User: The target is a bacterial SnoaL-like domain-containing protein, possibly just one domain of it. Where does my nanobody sit on it?

Target sequence: MTTLEQHEADEAAIRQHVDGIIASLRTKDLEAMRRLYAPDVVSFDIEPPLQHVGIEAKLANWARVFEIFQQVDYEVRDLTLAVDDHVAFGHGFGRLSGTLADGATTPGMWVRATYGFRKVDGGWVIAHDQVSVPFDVRTGRGVADLEP

Starting nanobody: EVQLVESGGGLVQAGGSLRLFCAASGFNFRYYIMAWLRQAPGKRREWVADINIFDSTAYADSVKDRFTISRDNAKNTVSLQMNSLKPEDTAIYFCARLKDPAWFFVNIREEDYAYWGQGTQVTVSS

A model of the two together, with the target as the first chain:
Amino acid sequence: MTTLEQHEADEAAIRQHVDGIIASLRTKDLEAMRRLYAPDVVSFDIEPPLQHVGIEAKLANWARVFEIFQQVDYEVRDLTLAVDDHVAFGHGFGRLSGTLADGATTPGMWVRATYGFRKVDGGWVIAHDQVSVPFDVRTGRGVADLEP
Amino acid sequence: EVQLVESGGGLVQAGGSLRLFCAASGFNFRYYIMAWLRQAPGKRREWVADINIFDSTAYADSVKDRFTISRDNAKNTVSLQMNSLKPEDTAIYFCARLKDPAWFFVNIREEDYAYWGQGTQVTVSS
Repeated sequence: MTTLEQHEADEAAIRQHVDGIIASLRTKDLEAMRRLYAPDVVSFDIEPPLQHVGIEAKLANWARVFEIFQQVDYEVRDLTLAVDDHVAFGHGFGRLSGTLADGATTPGMWVRATYGFRKVDGGWVIAHDQVSVPFDVRTGRGVADLEP
Repeated sequence: EVQLVESGGGLVQAGGSLRLFCAASGFNFRYYIMAWLRQAPGKRREWVADINIFDSTAYADSVKDRFTISRDNAKNTVSLQMNSLKPEDTAIYFCARLKDPAWFFVNIREEDYAYWGQGTQVTVSS
């Protein structure tokens, strides 16, 4: 397999991995989600704290979300990857929404997403992720009504 | 019908403290970001603090470290503890709820607070 063919196969595997994230959120499957991340993942979320260190902190945050929301949906658009033999990074846009127990829904929200991937034992895991919206320093508020 | 009823306002000397309360009814309180806004005489209404459905809080710079917003989902109340009060804190204080459910502090502007109470007056004498 050429280096180009190997990177194309790795890119396809990484894209399938991202689909796994989407599926785990929709089914509220924390154990499926655990398998997608490095145990030492570092995650920067939209809200405080400054960071979440380790997969257990990240899963505890999602468990809290799943206690409140009946349904969570997530869509990824324009995922762009740079893939090397053992590391990859990517960026794109995610659309996050949720349905509460009484049927009320949050509006869809687009976030900017950045991912760092590591290849471990022939498989890819997320070693870092960040989601954000632009911060307007003049108002001190996040700007979440932009669309890709 | 959404109802928000503020209480706890009054006259207080500079350096003093007050605690405001907001009783909420007519909606599923635990699923909404709640806020306090205030309007001083002759000025625009300004955002003071908000608290999301996960109890995360945010504050205007002018009140940071002096005011504390909290919520009690069992009692459907949001409160504002105001310490180290200054004459410039004199205003009518309004409890407010967003138009739509939201779980994060993004895409929130003053105009997105669509439901308000009648307000409670806070007067801080020098």

Reply: The site combines a helical stretch (target Arg64, Val65, Ile68), hydrophobic strand residues (Leu96, Leu100, Met109) and loops carrying Ile46, Glu47, Phe69, Asp102 and Arg141. The nanobody's CDR1 and CDR2 meet the helix and nearby loops, while CDR3 covers the strands.

All structures and binding effects here are computed predictions, not laboratory measurements. Numbering runs sequentially along each chain, without an antibody scheme. Each round edits the parent sequence, meaning the best nanobody so far.

User: What happens with Asp100→Ile and Arg109→His in CDR3?

Reply: Computed binding goes down, so the parent sequence stays. Binder Asp100 originally rests against target Pro107, while Arg109 has no stable partner. The variant cannot be placed reliably, so contacts cannot explain the loss.

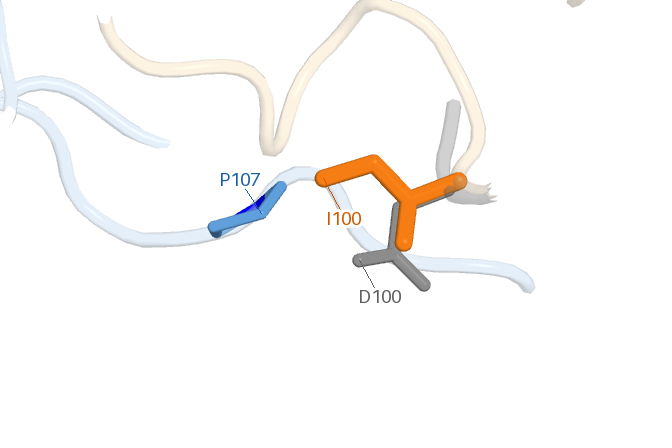
Asp100→Ile is overlaid on the parent's pose near target Pro107, with the old side chain gray, the new one orange and target residues blue. Here and below, any dashes link polar atoms that lie close in one sampled model; some don't hold up in repeat predictions, and the text doesn't count them.

User: What about Asn52→Arg, Ile53→Tyr and Phe54→Asp in CDR2, with Trp103→Tyr in CDR3?

Reply: This set lowers computed binding and is dropped. In the parent sequence, Asn52 hydrogen-bonds to target Glu47, and the other three cover a patch including target Val65, Ile68 and Phe69. No dependable pose emerges, though a charged aspartate plausibly suits that greasy surface poorly.

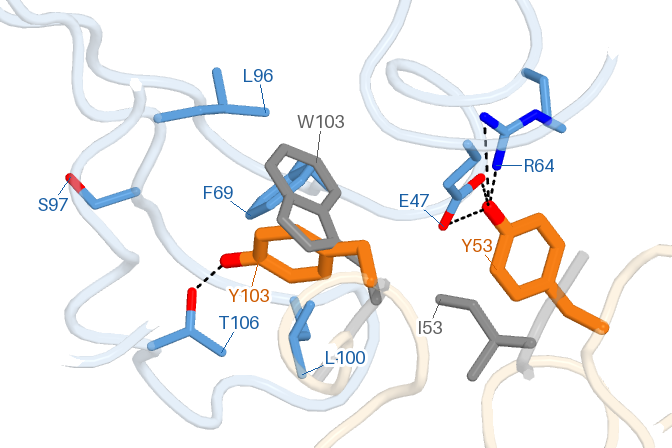
Trp103→Tyr and Ile53→Tyr appear with target Glu47, Arg64, Phe69 and Leu96.

User: And Pro101→His with Asn107→Gly, both in CDR3?

Reply: Computed binding goes up, and both edits enter the parent sequence. His101 keeps proline's contact with target Leu100 and also reaches Ala104. Gly107 only grazes target Gly142 and Ala144, where asparagine leaned on Ala144. Binder Asn52 loses its hydrogen bond and Asp100 its packing. Histidine's reach or glycine's flexibility may outweigh those losses.

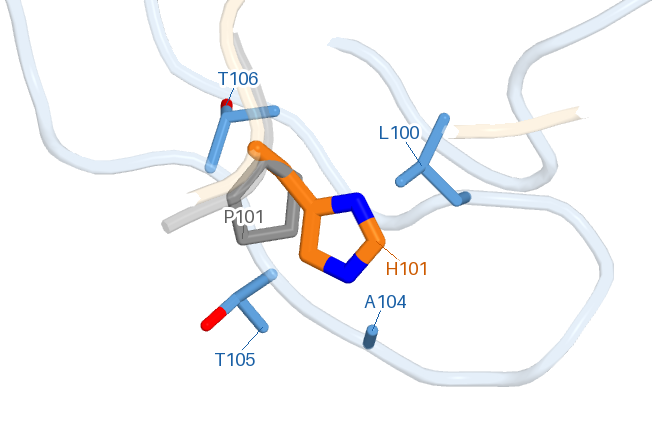
Pro101→His is shown beside target Leu100, Ala104, Thr105 and Thr106.

User: How do Asn52→Ser in CDR2 and Trp103→Met and Phe105→Leu in CDR3 fare?

Reply: They raise computed binding and are carried forward. Ser52 gives up a faint contact with target Glu47. Met103 retains target Phe69, Leu96 and Ser97 but releases Val65 and Val72. Leu105 keeps the backbone hydrogen bond to target Glu47 without the ring's packing. Smaller side chains may fit more easily, but the contacts alone don't explain the gain.

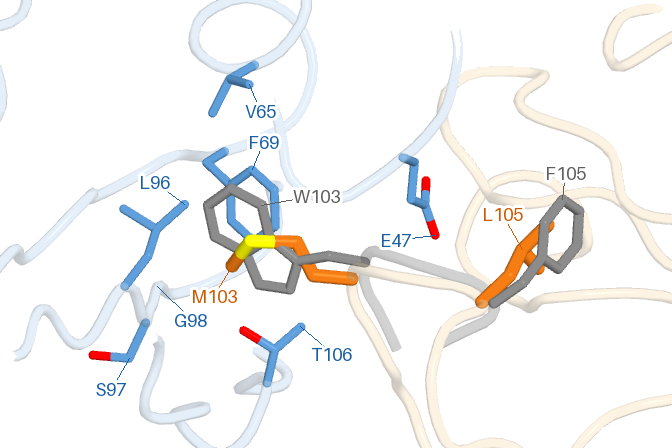
Trp103→Met and Phe105→Leu are drawn with target Glu47, Val65, Phe69 and Leu96.

User: What follows from Phe104→Leu, Leu105→Tyr and Arg109→Pro in CDR3?

Reply: Computed binding falls sharply, and the parent sequence stands. There, Phe104 lies against target Ile46, Glu47 and Met109, binder Leu105 bonds to target Glu47, and binder Arg109 skims target Arg141. The variant has no trustworthy placement; losing the ring at 104 or constraining the loop with proline could contribute.

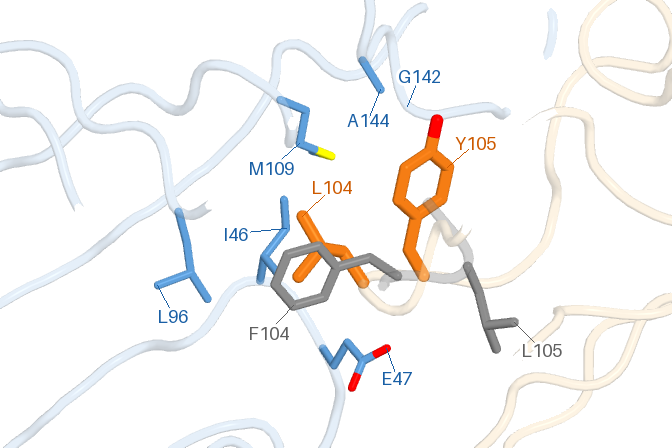
Phe104→Leu and Leu105→Tyr appear near target Ile46, Glu47, Leu96 and Met109.

User: Suppose CDR2 takes Phe54→Leu and Ser56→Thr, and CDR3 takes Asp100→Glu and Ala102→Arg?

Reply: Computed binding rises, making this the parent sequence. Leu54 keeps the backbone hydrogen bond to target Arg64 and still covers Val65 and Ile68, while shedding packing against Arg64 and Phe69. Binder Glu100 newly brushes target Pro107, positions 56 and 102 remain peripheral, and Met103 leaves target Ser97. Leucine seems sufficient for the helix, but no single edit can be credited.

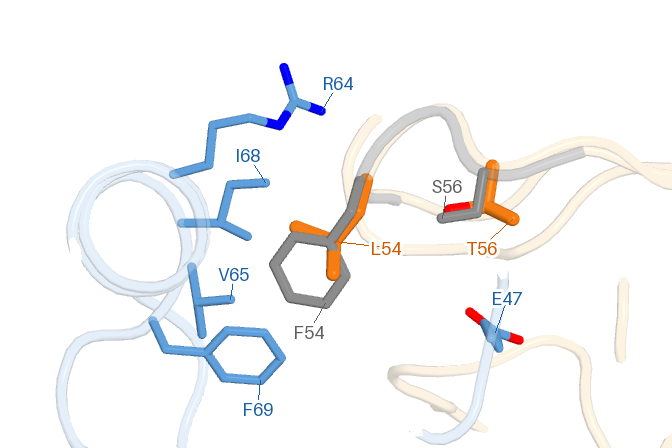
Phe54→Leu and Ser56→Thr are shown with target Glu47, Arg64, Val65 and Ile68.

User: What of Asp55→Leu in CDR2, plus Phe104→Tyr, Gly107→Val and Ile108→Leu in CDR3?

Reply: Computed binding goes far down, so none is kept. Tyr104 and Leu108 preserve their predecessors' contacts. Leu55 loses a light touch on target Arg64, as Val107 does on target Gly142 and Ala144. Binder Ile53 gains target Ile68, but Leu54's backbone bond disappears. A hydroxyl in hydrophobic surroundings, or branching in place of glycine, may be costly.

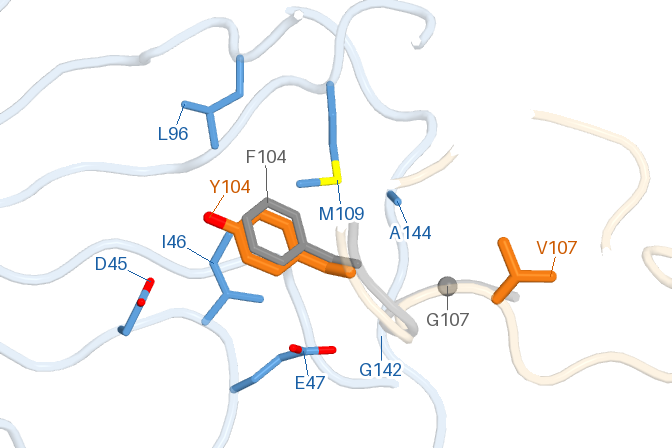
Phe104→Tyr and Gly107→Val appear among target Ile46, Leu96, Met109, Gly142 and Ala144.

User: This round has Leu54→Phe in CDR2, with His101→Val, Arg109→Lys and Glu110→Ile in CDR3. The result?

Reply: Computed binding holds about level, and the parent sequence is retained. Phe54 regains packing against target Arg64 and Phe69, while Val101 trades target Ala104 and Thr106 for Phe69. Lys109 still skims target Arg141; Ile110 does not. Packing grows elsewhere, but binder Asn28 and Ile108 lose their hydrogen bonds, so the changes may cancel.

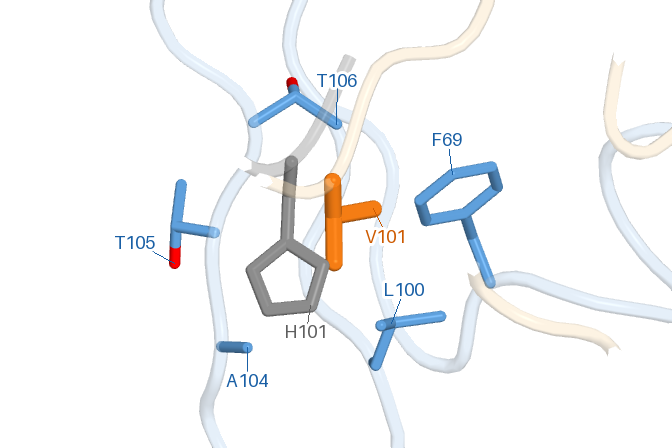
His101→Val is drawn with target Phe69, Leu100, Ala104 and Thr106.

User: How about Ile53→Leu in CDR2, with His101→Val, Arg102→Pro and Met103→Leu in CDR3?

Reply: A large drop in computed binding rules these out. In the parent sequence, Ile53 and Met103 share target Phe69, His101 covers target Leu100, and Arg102 grazes target Thr106. The new contacts are too uncertain to read. Val101 also appeared in the level round, which casts suspicion on the others, perhaps the backbone-restricting proline.

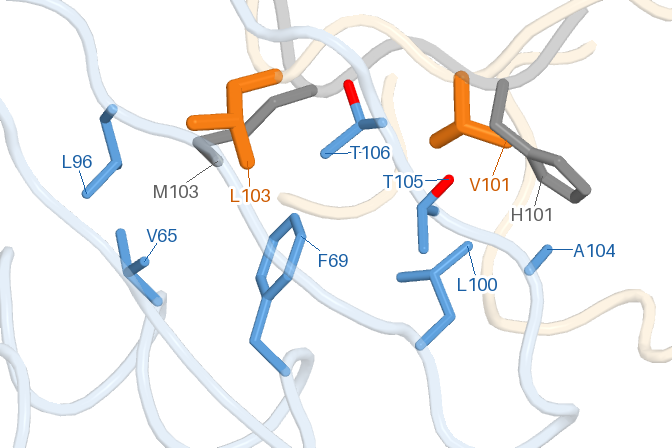
Met103→Leu and His101→Val are shown near target Phe69, Leu96 and Leu100.

User: And Arg102→Ser with Val106→Leu in CDR3?

Reply: Computed binding drops steeply, and both are discarded. Ser102 brushes target Thr106 as arginine did. Leu106 keeps valine's contacts with target Ile46, Met109 and Gly142 and its backbone bond to Glu47, even adding Val133. These contacts don't account for the loss, though crowding is possible.

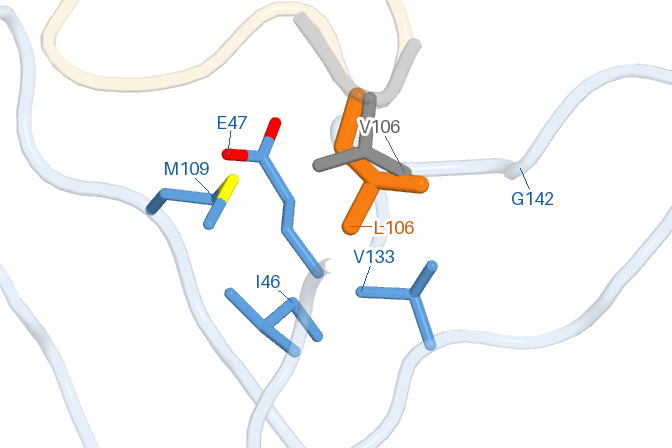
Val106→Leu appears with target Ile46, Glu47, Met109, Val133 and Gly142.

User: What if Val106→Leu comes with Phe104→Thr in CDR3 and Ile53→Leu in CDR2?

Reply: Again computed binding goes far down, leaving the parent sequence unchanged. Its Phe104 and Val106 jointly cover target Ile46 and Met109, and its Ile53 meets target Phe69. The variant's position is unresolved, but small, polar threonine is probably a poor substitute for a phenyl ring.

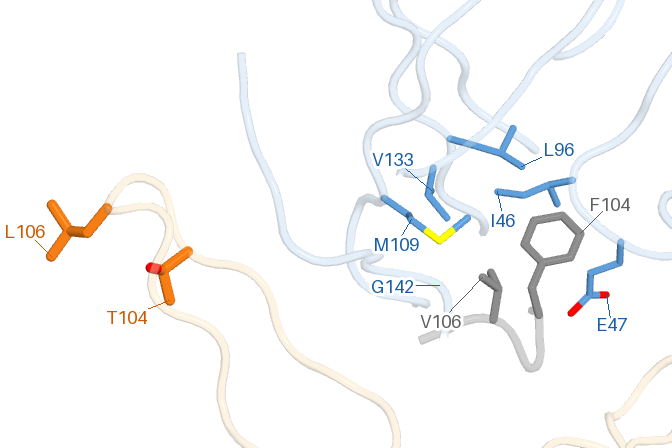
Val106→Leu and Phe104→Thr are overlaid on the parent's pose beside target Ile46, Leu96 and Met109.

User: What do Asn28→His in CDR1 and Arg102→Ile and Leu105→Asn in CDR3 do?

Reply: They send computed binding sharply down and are not adopted. His28 loses the hydrogen bond to target Asp102, Ile102 loses a faint touch on target Thr106, and Asn105 no longer makes the backbone bond to target Glu47. Packing also thins at binder positions 53, 54 and 101. The missing hydrogen bonds are plausible causes.

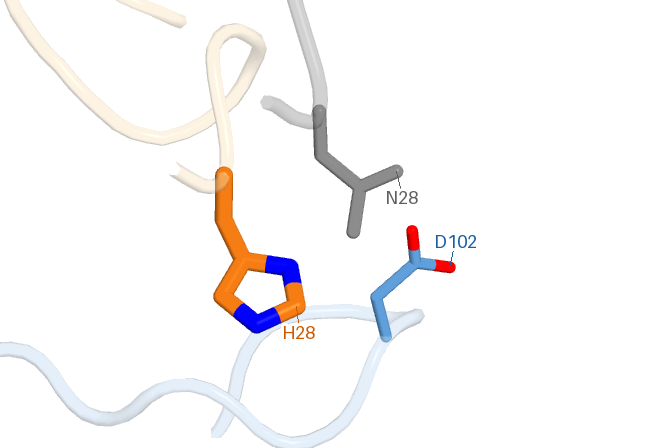
Asn28→His is shown beside target Asp102.

User: How does Leu54→Pro in CDR2 fare with Leu105→Tyr in CDR3?

Reply: Computed binding falls a long way, so the parent sequence remains. Pro54 merely grazes target Ile68, losing Val65 and the backbone bond to Arg64. Tyr105 keeps its bond to target Glu47, but binder Val106 loses its own. Proline, rigid and lacking an amide hydrogen, may distort CDR2, although Tyr105 has now appeared in two large declines.

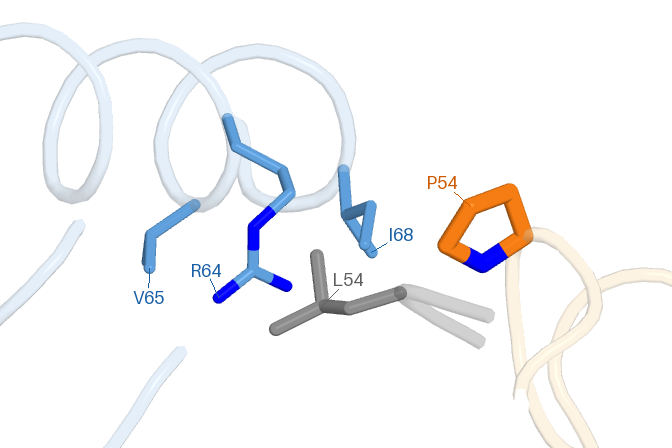
Leu54→Pro is drawn with target Arg64, Val65 and Ile68.

User: What about Arg30→Lys in CDR1, with His101→Ala and Phe104→Leu in CDR3?

Reply: Computed binding goes down, and these edits are left behind. Lys30 loses a marginal contact with target Ile68. Ala101 only skims the surface around target Leu100 that histidine covered. Leu104 holds target Glu47 and Met109 but releases Ile46 and Leu96. Binder Glu100 settles against target Pro107, apparently too little to compensate.

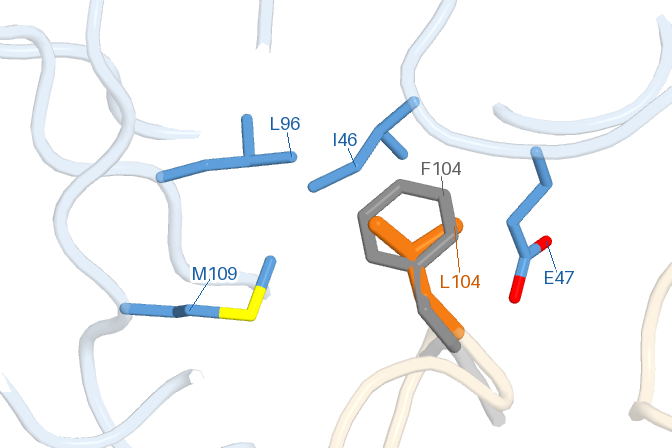
Phe104→Leu appears among target Ile46, Glu47, Leu96 and Met109.

User: And Asp55→Leu and Thr56→Trp in CDR2, with Arg102→Tyr and Leu105→His in CDR3?

Reply: The result is a steep fall in computed binding, so nothing carries forward. Trp56 and Tyr102 turn glancing contacts into packing, against target Glu47 and Pro107 respectively, while Leu55 leaves target Arg64. However, binder positions 54, 105 and 106 all lose their backbone hydrogen bonds. Added aromatic surface seemingly cannot replace them.

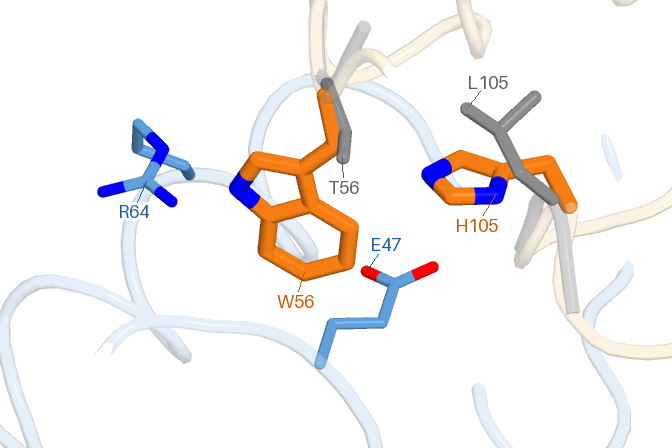
Thr56→Trp and Leu105→His are shown with target Glu47 and Arg64.

User: What comes of Leu54→Phe and Thr56→Arg in CDR2, plus His101→Phe and Gly107→Arg in CDR3?

Reply: Computed binding goes down heavily, and the parent sequence holds. Phe54 adds packing against target Arg64, Arg56 bonds to the backbone of target Pro48, and Phe101 swaps target Ala104 for Ile68. Arg107 brushes target Arg141 instead of Gly142 and Ala144. Meanwhile, binder Phe104 loses target Leu96, and Val106 loses target Ile46, suggesting that the extra bulk unseats CDR3.

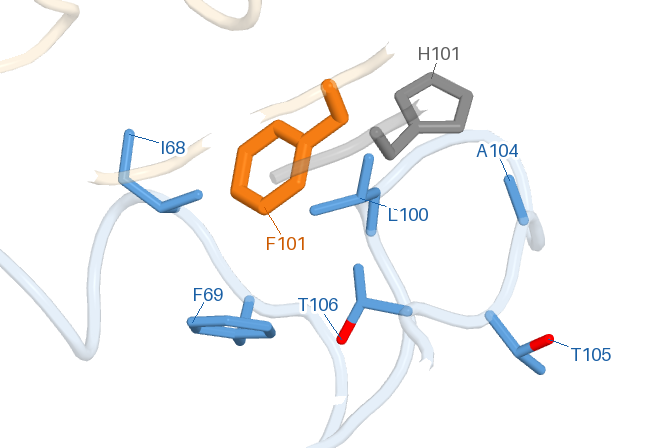
His101→Phe is drawn near target Ile68, Leu100, Ala104 and Thr106.

User: How about Arg30→Asn and Tyr31→Trp in CDR1?

Reply: The pair lowers computed binding and is set aside. Asn30 loses arginine's light touch on target Ile68. Trp31 still covers target Ile68 and Leu100 but exchanges Asp102 for Ala101. Tyrosine may suit this partly polar edge better, though neither edit is isolated.

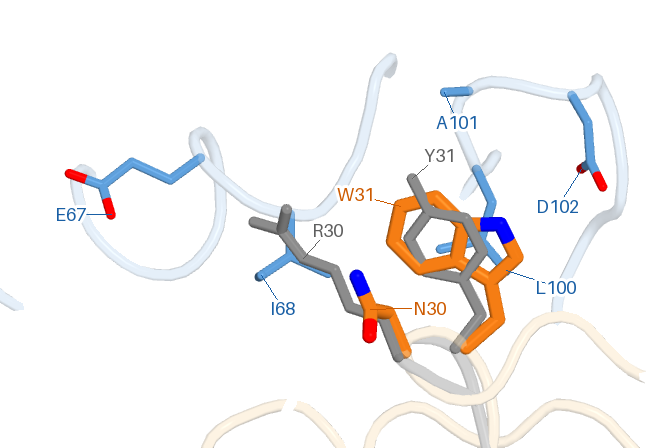
Tyr31→Trp and Arg30→Asn appear with target Ile68, Leu100, Ala101 and Asp102.

User: And Tyr31→Asn in CDR1 with Ile108→Gln in CDR3?

Reply: Computed binding declines, so neither is kept. Asn31 gains a hydrogen bond to target Asp102 and retains Leu100, but no longer reaches Ile68. Gln108 preserves the backbone bond to target Arg141, while binder Leu54 and Val106 lose their backbone bonds. The new polar contact apparently falls short of repaying those losses.

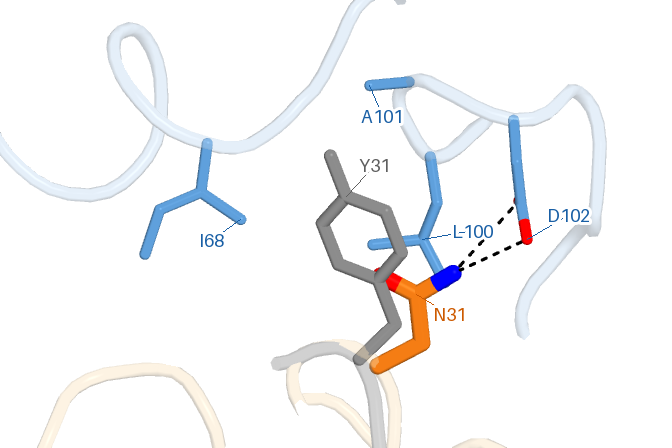
Tyr31→Asn is shown beside target Ile68, Leu100, Ala101 and Asp102.

User: Which design comes out best overall?

Reply: It is the parent sequence from the sixth round, carrying Asn52→Ser, Phe54→Leu, Ser56→Thr, Asp100→Glu, Pro101→His, Ala102→Arg, Trp103→Met, Phe105→Leu and Asn107→Gly. Its computed binding is far above the starting nanobody's, and its interface is predicted with moderate confidence.

Final nanobody: EVQLVESGGGLVQAGGSLRLFCAASGFNFRYYIMAWLRQAPGKRREWVADISILDTTAYADSVKDRFTISRDNAKNTVSLQMNSLKPEDTAIYFCARLKEHRMFLVGIREEDYAYWGQGTQVTVSS

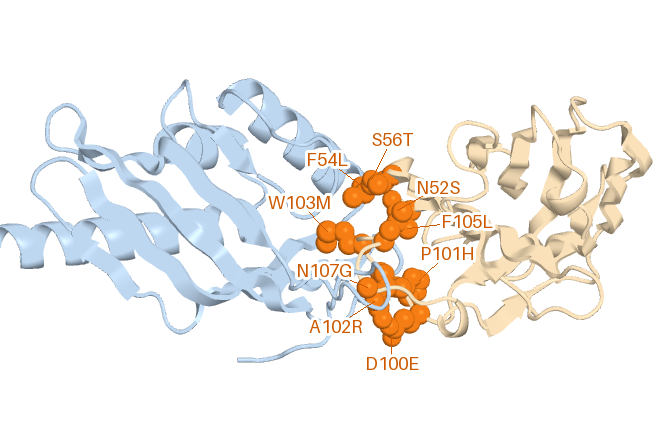
The whole final complex shows the target in pale blue and the binder in pale orange, with side chains that differ from the start as orange spheres.

User: So what does this target want from a binder?

Reply: The predictions favor a closely fitted hydrophobic centre held by hydrogen bonds. In CDR3, that means phenylalanine at 104 and compact valine at 106 over target Ile46 and Met109, flexible methionine at 103 against target Phe69 and Leu96, and histidine at 101 spanning target Leu100, Ala104 and Thr106. In CDR2, they favor isoleucine at 53 beside target Phe69 and a hydrophobic residue at 54 against the helix, either leucine or possibly phenylalanine. In CDR1, Tyr31 bridges target Ile68 and Leu100, while Asn28 supplies a polar partner for target Asp102.

Backbone shape also appears important: binder position 54 bonds to target Arg64, positions 105 and 106 to target Glu47, and position 108 to target Arg141. Leucine at 105 and glycine at 107 are compatible with that arrangement.

The predictions lean against replacing binder Phe104 or Tyr31, enlarging Val106 or Gly107, putting aspartate at 54, introducing proline into these loops, and adding bulk at the expense of backbone bonds. Because every round combines edits, these preferences remain inferences, but extra contacts alone do not reliably raise computed binding.